The target is tRNA 2-thiouridine synthesizing protein E (dissimilatory sulfite reductase, gamma subunit) from an Alphaproteobacteria bacterium.

Target sequence: MTFVLDGKTFETNEEGYLTDPSDWSIKIAEFMAYEDNCCLTENHWVVIHLIRDYYREHQVAQGIRLLVNQIGKNLGKDKANSRYLYRLFPEGPAKQACKYAGLPKPTGCI

Starting nanobody, numbered sequentially along the chain: DVQLQESGGGLVQAGGSLRLSCAASGSILSFSLVGWWRQAPGKEREFVARIMSDGNTRLADSVKGRFTISIDSAENTLALQMNRLKPEDTAVYYCFAIRNQAYWGQGTQVTVSS

A model of the two together, with the target as the first chain:
């Protein structure tokens, strides 16, 4: 599948995930979130950058359990819970965050 | 392994100005996000301003038009210029950065007297 942004064509899989992670940009993240009716706030951007940096190092798209652990380690225990993450990403924190971060769909349960 | 060091806080009268600086132990341009958060007594830590790696800049609505965030690549510092300060700007200001993990500075106190 494809979409057009600023006159350039980008490829996605059937679920809307970028096929080439090197295509990712802040503008693409905003476009994808906008199409999902999600306005990216600064709390969203913190999560997006953390998971992008993690993927660069470990080549793992984080499911909800790993994401909760990473948020707790980096942002504090009061945010280390699924309720905080679902408030940011109501359709599924791991799925939405990875999608807007230009990463593969995570495969974990929960 | 990353150290962030704030400076420039202090006591100032309402309407005055302060400039905060944050020095990083590595290249400040290597972070995916750098910025400032603040925490007033009895309140949650809140966003103030940030710059992303592509230069995209955002300020909180409460400080827009009064504060300016910038990077001085030659000095390797993140700066927050705070103008027309109000008593409600009184808080501990934290430098924040992301590179593989989140890093917080120890904070610098800003106190605005009426």

Every structure and every gain, loss or tie described here was computed, not measured.

## Mutant 1: R99K

The R99K swap in the binder's CDR3 was predicted to strengthen binding over the starting design. Arginine had only grazed the target's Asp53, and lysine did the same while keeping the positive charge, so the contacts did not explain the gain. This mutant became the reference, the best design so far and the basis for further swaps.

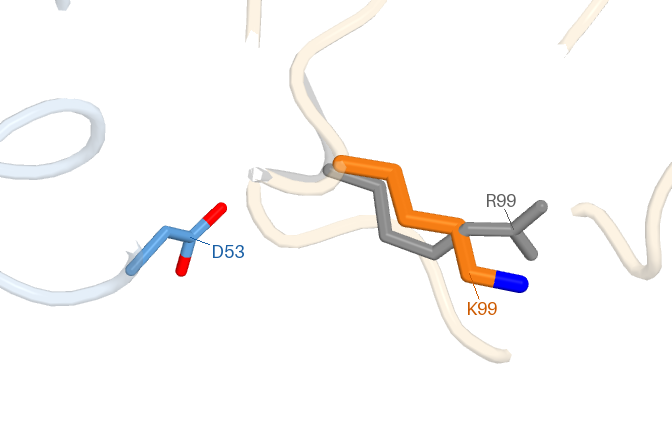
R99K beside the target's Asp53, with the old side chain gray, the new one orange and target residues blue. Dashes in these pictures mark polar contacts in a single prediction; a bond that most other predictions lack is treated as absent in the text.

## Mutant 2: I98N and A102P

With I98N and A102P together in CDR3, predicted affinity fell sharply, and the binder could not be placed reliably. Ile98 had packed against the target's Val46, His49 and Leu50, while Ala102 had touched the target's Asn74 and hydrogen-bonded to it through the backbone. Asparagine suits a greasy patch poorly and proline constrains the backbone, so either could have been responsible. Neither was kept.

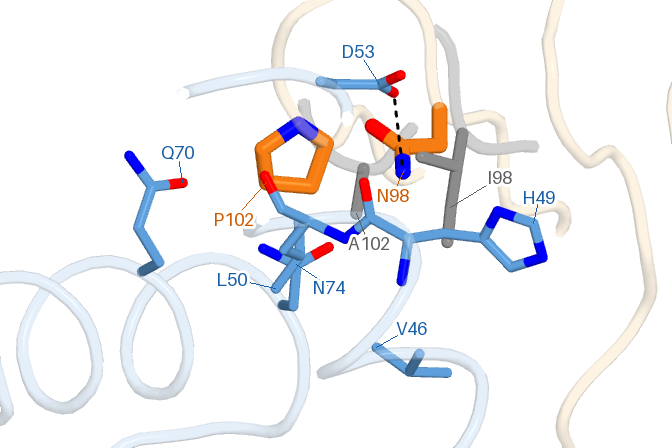
I98N and A102P with the target's Val46, His49, Leu50, Asp53 and Asn74.

## Mutant 3: M52F

Predicted binding was stronger with M52F in CDR2. Phenylalanine met the same target residues as methionine, Ile26, Trp45 and His49, although the binder's Leu33 lost its contact with His49. A flat, rigid ring probably suited these largely aromatic partners better than a flexible chain did. The mutant became the reference.

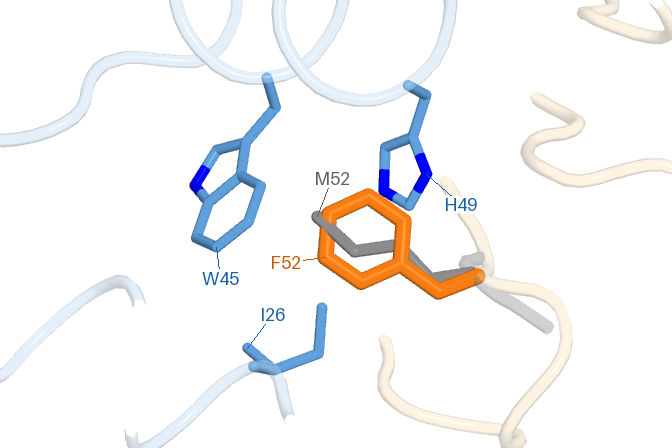
M52F with the target's Ile26, Trp45 and His49.

## Mutant 4: S32N

S32N in CDR1 was predicted to weaken binding greatly and was dropped. Serine had both packed against the target's His49 and hydrogen-bonded to its Asp53. Asparagine preserved only the hydrogen bond, and the binder's Phe96 also lost touch with the target's Leu75. The larger side chain may have disturbed a close fit.

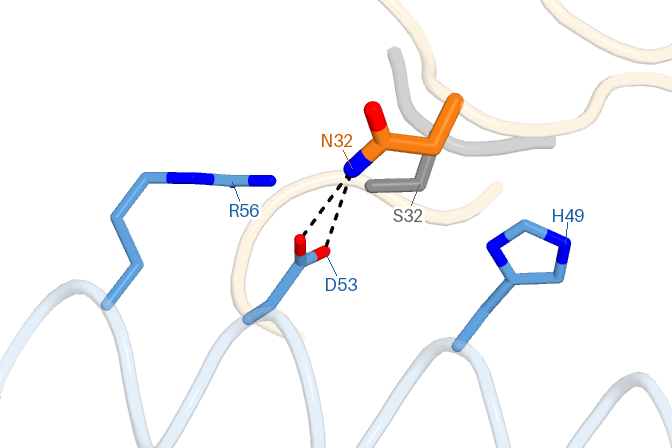
S32N with the target's His49, Asp53 and Arg56.

## Mutant 5: F52L

Predicted affinity was much lower with F52L. Leucine still reached the target's Ile26 and His49, but not Trp45. In the binder, Trp37 shifted from the target's Glu42 to Val46, and Arg58 gained packing against Glu42. Hydrophobicity alone seemed insufficient at position 52, and phenylalanine stayed.

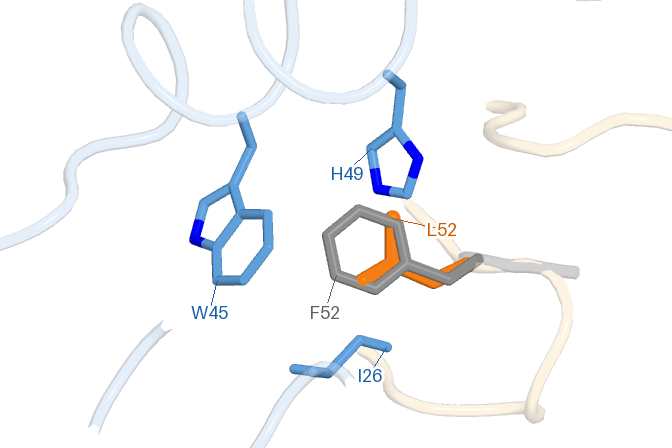
F52L with the target's Ile26, Trp45 and His49.

## Mutant 6: F52D

The F52D swap was predicted to be harmful and was discarded. Short, charged aspartate made no lasting contact where the ring had covered the target's Ile26, Trp45 and His49. The binder's Leu33 regained His49, but its Ser32 lost that packing and its Phe96 lost Leu75. The contacts did not explain why aspartate cost less than leucine.

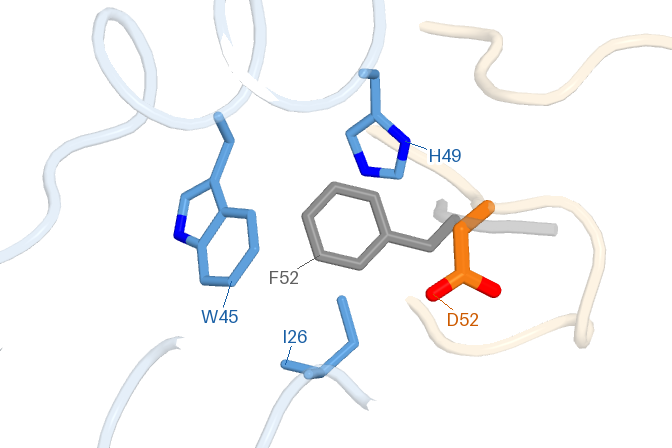
F52D with the target's Ile26, Trp45 and His49.

## Mutant 7: S32V

S32V brought a steep fall in predicted affinity and left no dependable model of the complex. Valine lacks the hydroxyl that can bond to the target's Asp53, and its branch may have crowded the target's His49. Serine was retained.

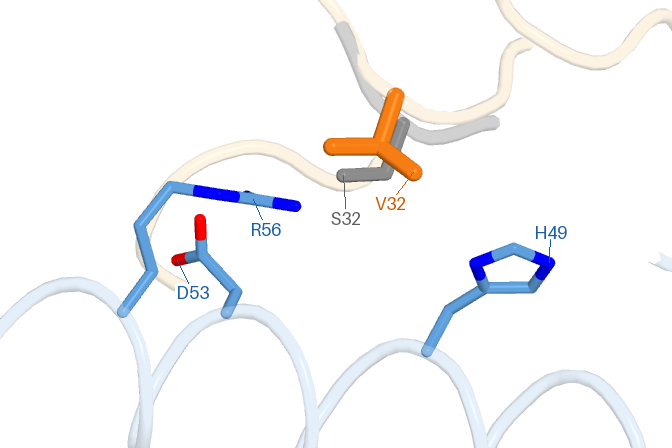
S32V with the target's His49, Asp53 and Arg56.

## Mutant 8: N100K and A102N

Pairing N100K with A102N in CDR3 was predicted to be very harmful, and the binder's position became uncertain. The original residues had made backbone hydrogen bonds, Asn100 to the target's Asp53 and Ala102 to its Asn74. New side chains can upset such bonds by reshaping a loop, but the two effects could not be separated. Both swaps were dropped.

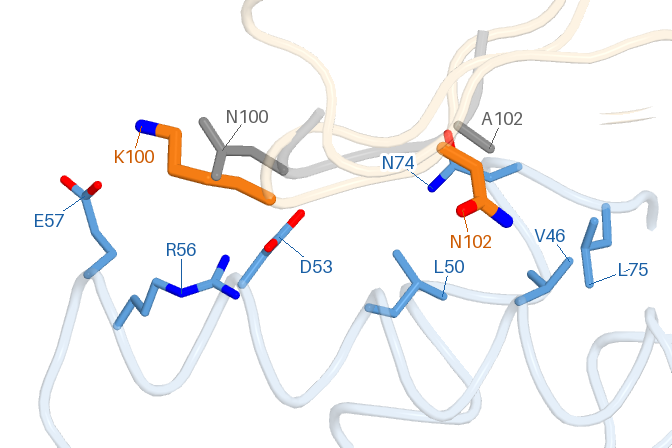
N100K and A102N with target residues including Asp53, Arg56, Glu57 and Asn74.

## Mutant 9: F52I

Predicted binding was far weaker with F52I, which gave no trustworthy arrangement of the two proteins. Isoleucine branches near the backbone and has no flat face, so it probably could not replace the ring against the target's Ile26, Trp45 and His49. The reference stood.

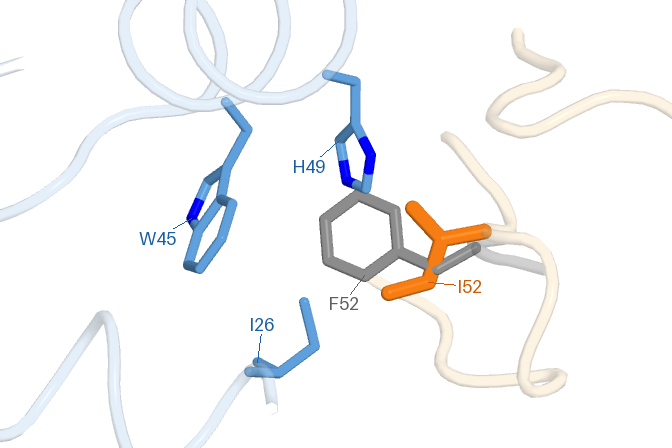
F52I with the target's Ile26, Trp45 and His49.

## Mutant 10: F52H

F52H was predicted to be harmless, leaving affinity about level. Histidine kept the packing against the target's Ile26, Trp45 and His49 and added a hydrogen bond to His49. The binder's Leu33 regained His49 while its Phe96 lost Leu75. That a polar ring matched a nonpolar one suggested that shape mattered more than hydrophobicity. With no clear gain, phenylalanine stayed.

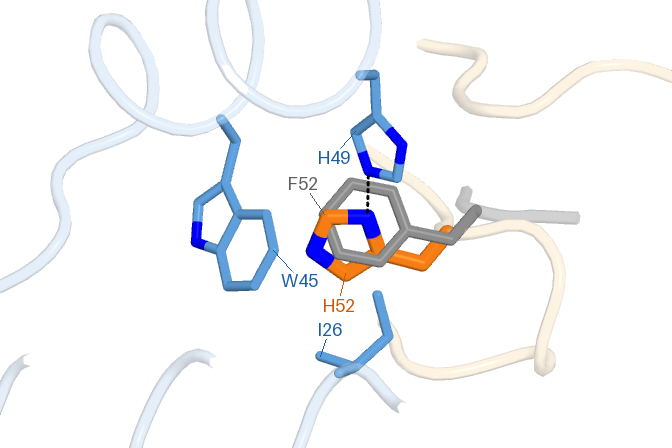
F52H with the target's Ile26, Trp45 and His49.

## Mutant 11: I98V and N100H

Predicted affinity dropped steeply when I98V was combined with N100H, and no convincing complex emerged. Valine shortened the side chain that had spanned the target's Val46, His49 and Leu50. Histidine added a ring where the binder's backbone had bonded to the target's Asp53. Either might have unsettled CDR3, and neither was carried forward.

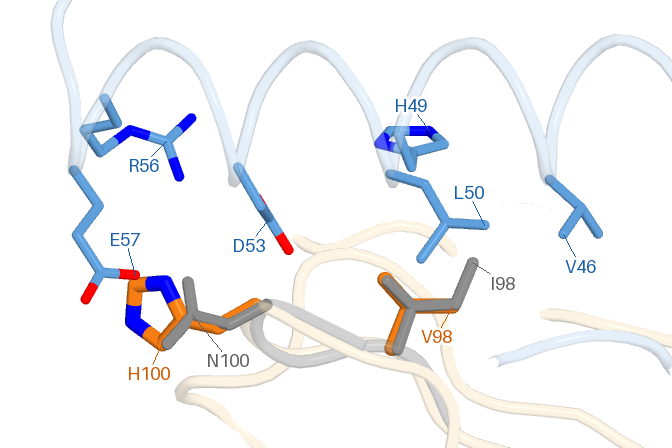
I98V and N100H with target residues including Val46, His49, Leu50 and Asp53.

## Mutant 12: F52M and N56D

F52M with N56D, both in CDR2, was predicted to weaken binding and was set aside. Methionine kept the target's Ile26, Trp45 and His49 as partners. The binder's Asp56 brushed Ile26, where asparagine had made no stable contact, while its Leu33 picked up His49 and its Asp54 picked up Ile26. Undoing M52F could account for the loss, leaving the role of N56D unclear.

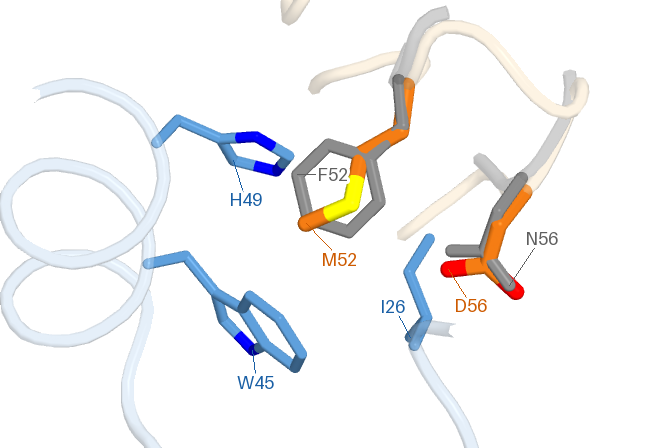
F52M and N56D with the target's Ile26, Trp45 and His49.

## Mutant 13: F96L

The CDR3 swap F96L made predicted binding much weaker. Phenylalanine had rested on the target's Val46 and Leu75, whereas leucine only skimmed Val46. The binder's Leu33 and Trp37 gained contact with Val46 but apparently could not replace the large ring. Phe96 was kept.

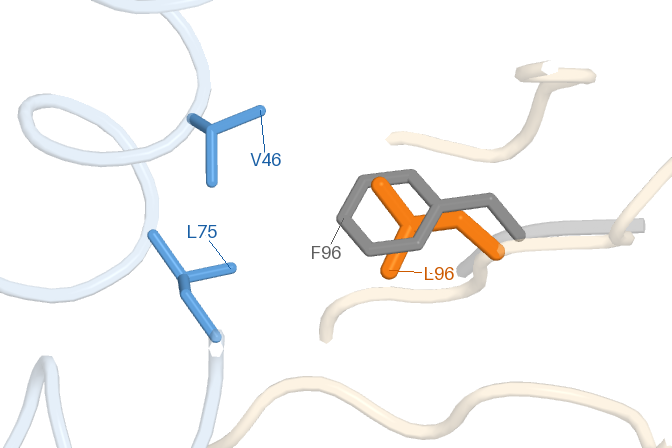
F96L with the target's Val46 and Leu75.

## Mutant 14: R50T and N56S

Predicted affinity rose with R50T and N56S together in CDR2. The binder's Arg50 had formed a salt bridge with the target's Glu42, and threonine replaced it with a hydrogen bond while still packing there. The binder's Ser56, like the asparagine before it, held no persistent contact, and its Leu33 regained the target's His49. A compact hydroxyl side chain may have fitted Glu42 better, though neither swap was tested alone. Both entered the new reference.

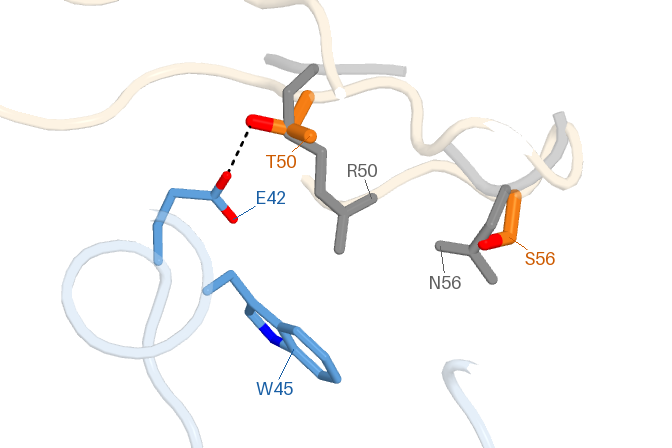
R50T and N56S with the target's Glu42 and Trp45.

## Mutant 15: S32R

S32R was predicted to be strongly harmful, and the binder found no well-defined placement. Arginine could in principle pair with the target's Asp53, but it was probably too long for the space serine occupied against His49. The swap was rejected.

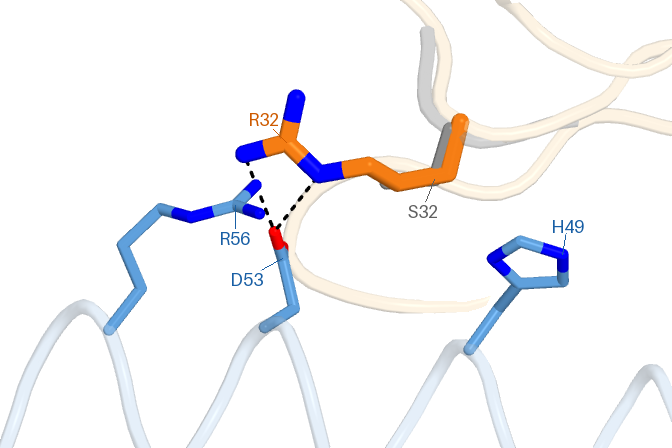
S32R with the target's His49, Asp53 and Arg56.

## Mutant 16: I98T

With I98T, predicted affinity was far lower. Of isoleucine's three target partners, threonine held Leu50 and lost Val46 and His49. Tested alone, this swap suggested that position 98 needed isoleucine's reach and nonpolar surface, in keeping with the paired swaps there. Isoleucine remained.

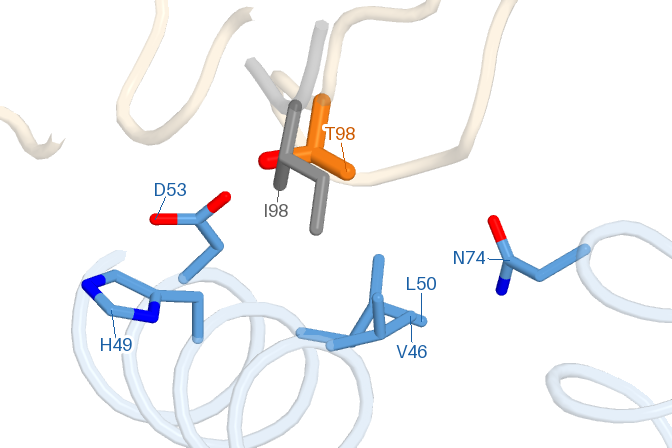
I98T with target residues including Val46, His49 and Leu50.

## Mutant 17: S32L

S32L was predicted to weaken binding severely, with no credible bound arrangement. Leucine added bulk beside the target's His49 and had no side-chain donor for Asp53. Like the other replacements for serine, it was probably too large, and it was not kept.

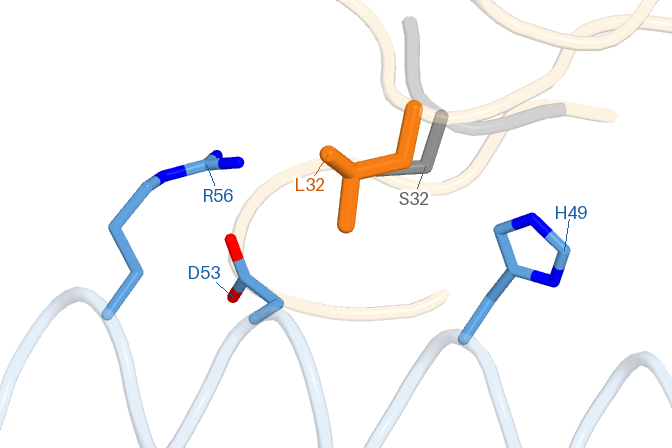
S32L with the target's His49, Asp53 and Arg56.

## Mutant 18: F96I and I98N

Predicted affinity fell a long way with F96I and I98N, and the binder's placement was unreliable. Both original residues had packed on the target's Val46, with Ile98 also covering His49 and Leu50. Removing a ring and adding a polar amide probably eroded this hydrophobic contact, though each swap's share was unknown. The reference was unchanged.

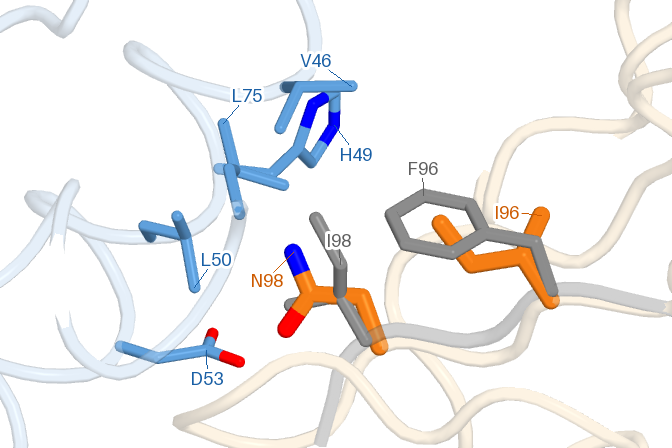
F96I and I98N, laid onto the reference's pose, with the target's Val46, His49, Leu50, Asp53 and Leu75.

## The resulting design

Mutant 14, carrying R50T, M52F, N56S and R99K, was the best overall. Its predicted binding was far stronger than that of the starting design, and its interface was modelled with moderate confidence.

Final sequence: DVQLQESGGGLVQAGGSLRLSCAASGSILSFSLVGWWRQAPGKEREFVATIFSDGSTRLADSVKGRFTISIDSAENTLALQMNRLKPEDTAVYYCFAIKNQAYWGQGTQVTVSS

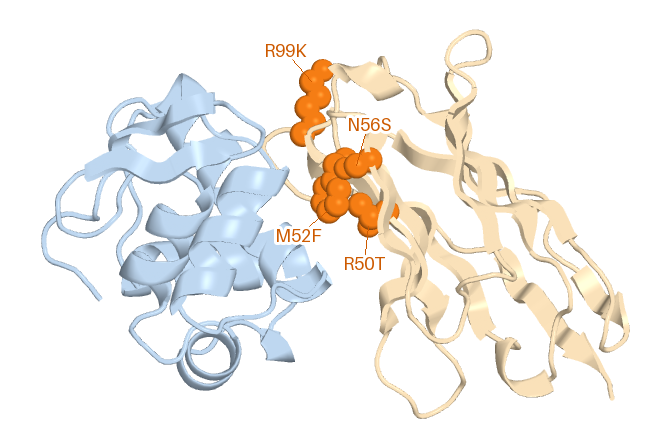
The whole final complex, with the target pale blue, the binder pale orange and side chains that differ from the start as orange spheres.

## What the target wants

The predictions favored close packing along the target helix bearing Glu42, Trp45, Val46, His49, Leu50 and Asp53. At binder position 52, they favored a flat ring, phenylalanine or about equally histidine, against the target's Ile26, Trp45 and His49. In CDR3, they favored the large ring of Phe96 on Val46 and the nonpolar reach of Ile98 across Val46, His49 and Leu50. Binder position 32 did best as a small serine, touching His49 and bonding to Asp53.

Polar contacts completed the modelled interface. The binder's Thr50, favored together with Ser56, hydrogen-bonded to the target's Glu42, against which framework residues Trp37 and Phe47 also packed. The binder's Arg58 formed a salt bridge with Glu30, having started on Glu42. Its Asn100 bonded to the target's Asp53 and Arg56, and its Ala102 to Asn74, although neither position was varied alone. Lysine was preferred to arginine at binder position 99 for no evident reason.

The predictions argued against enlarging the binder's Ser32, putting branched aliphatic or acidic side chains at position 52, removing the ring at 96, or making position 98 smaller and more polar.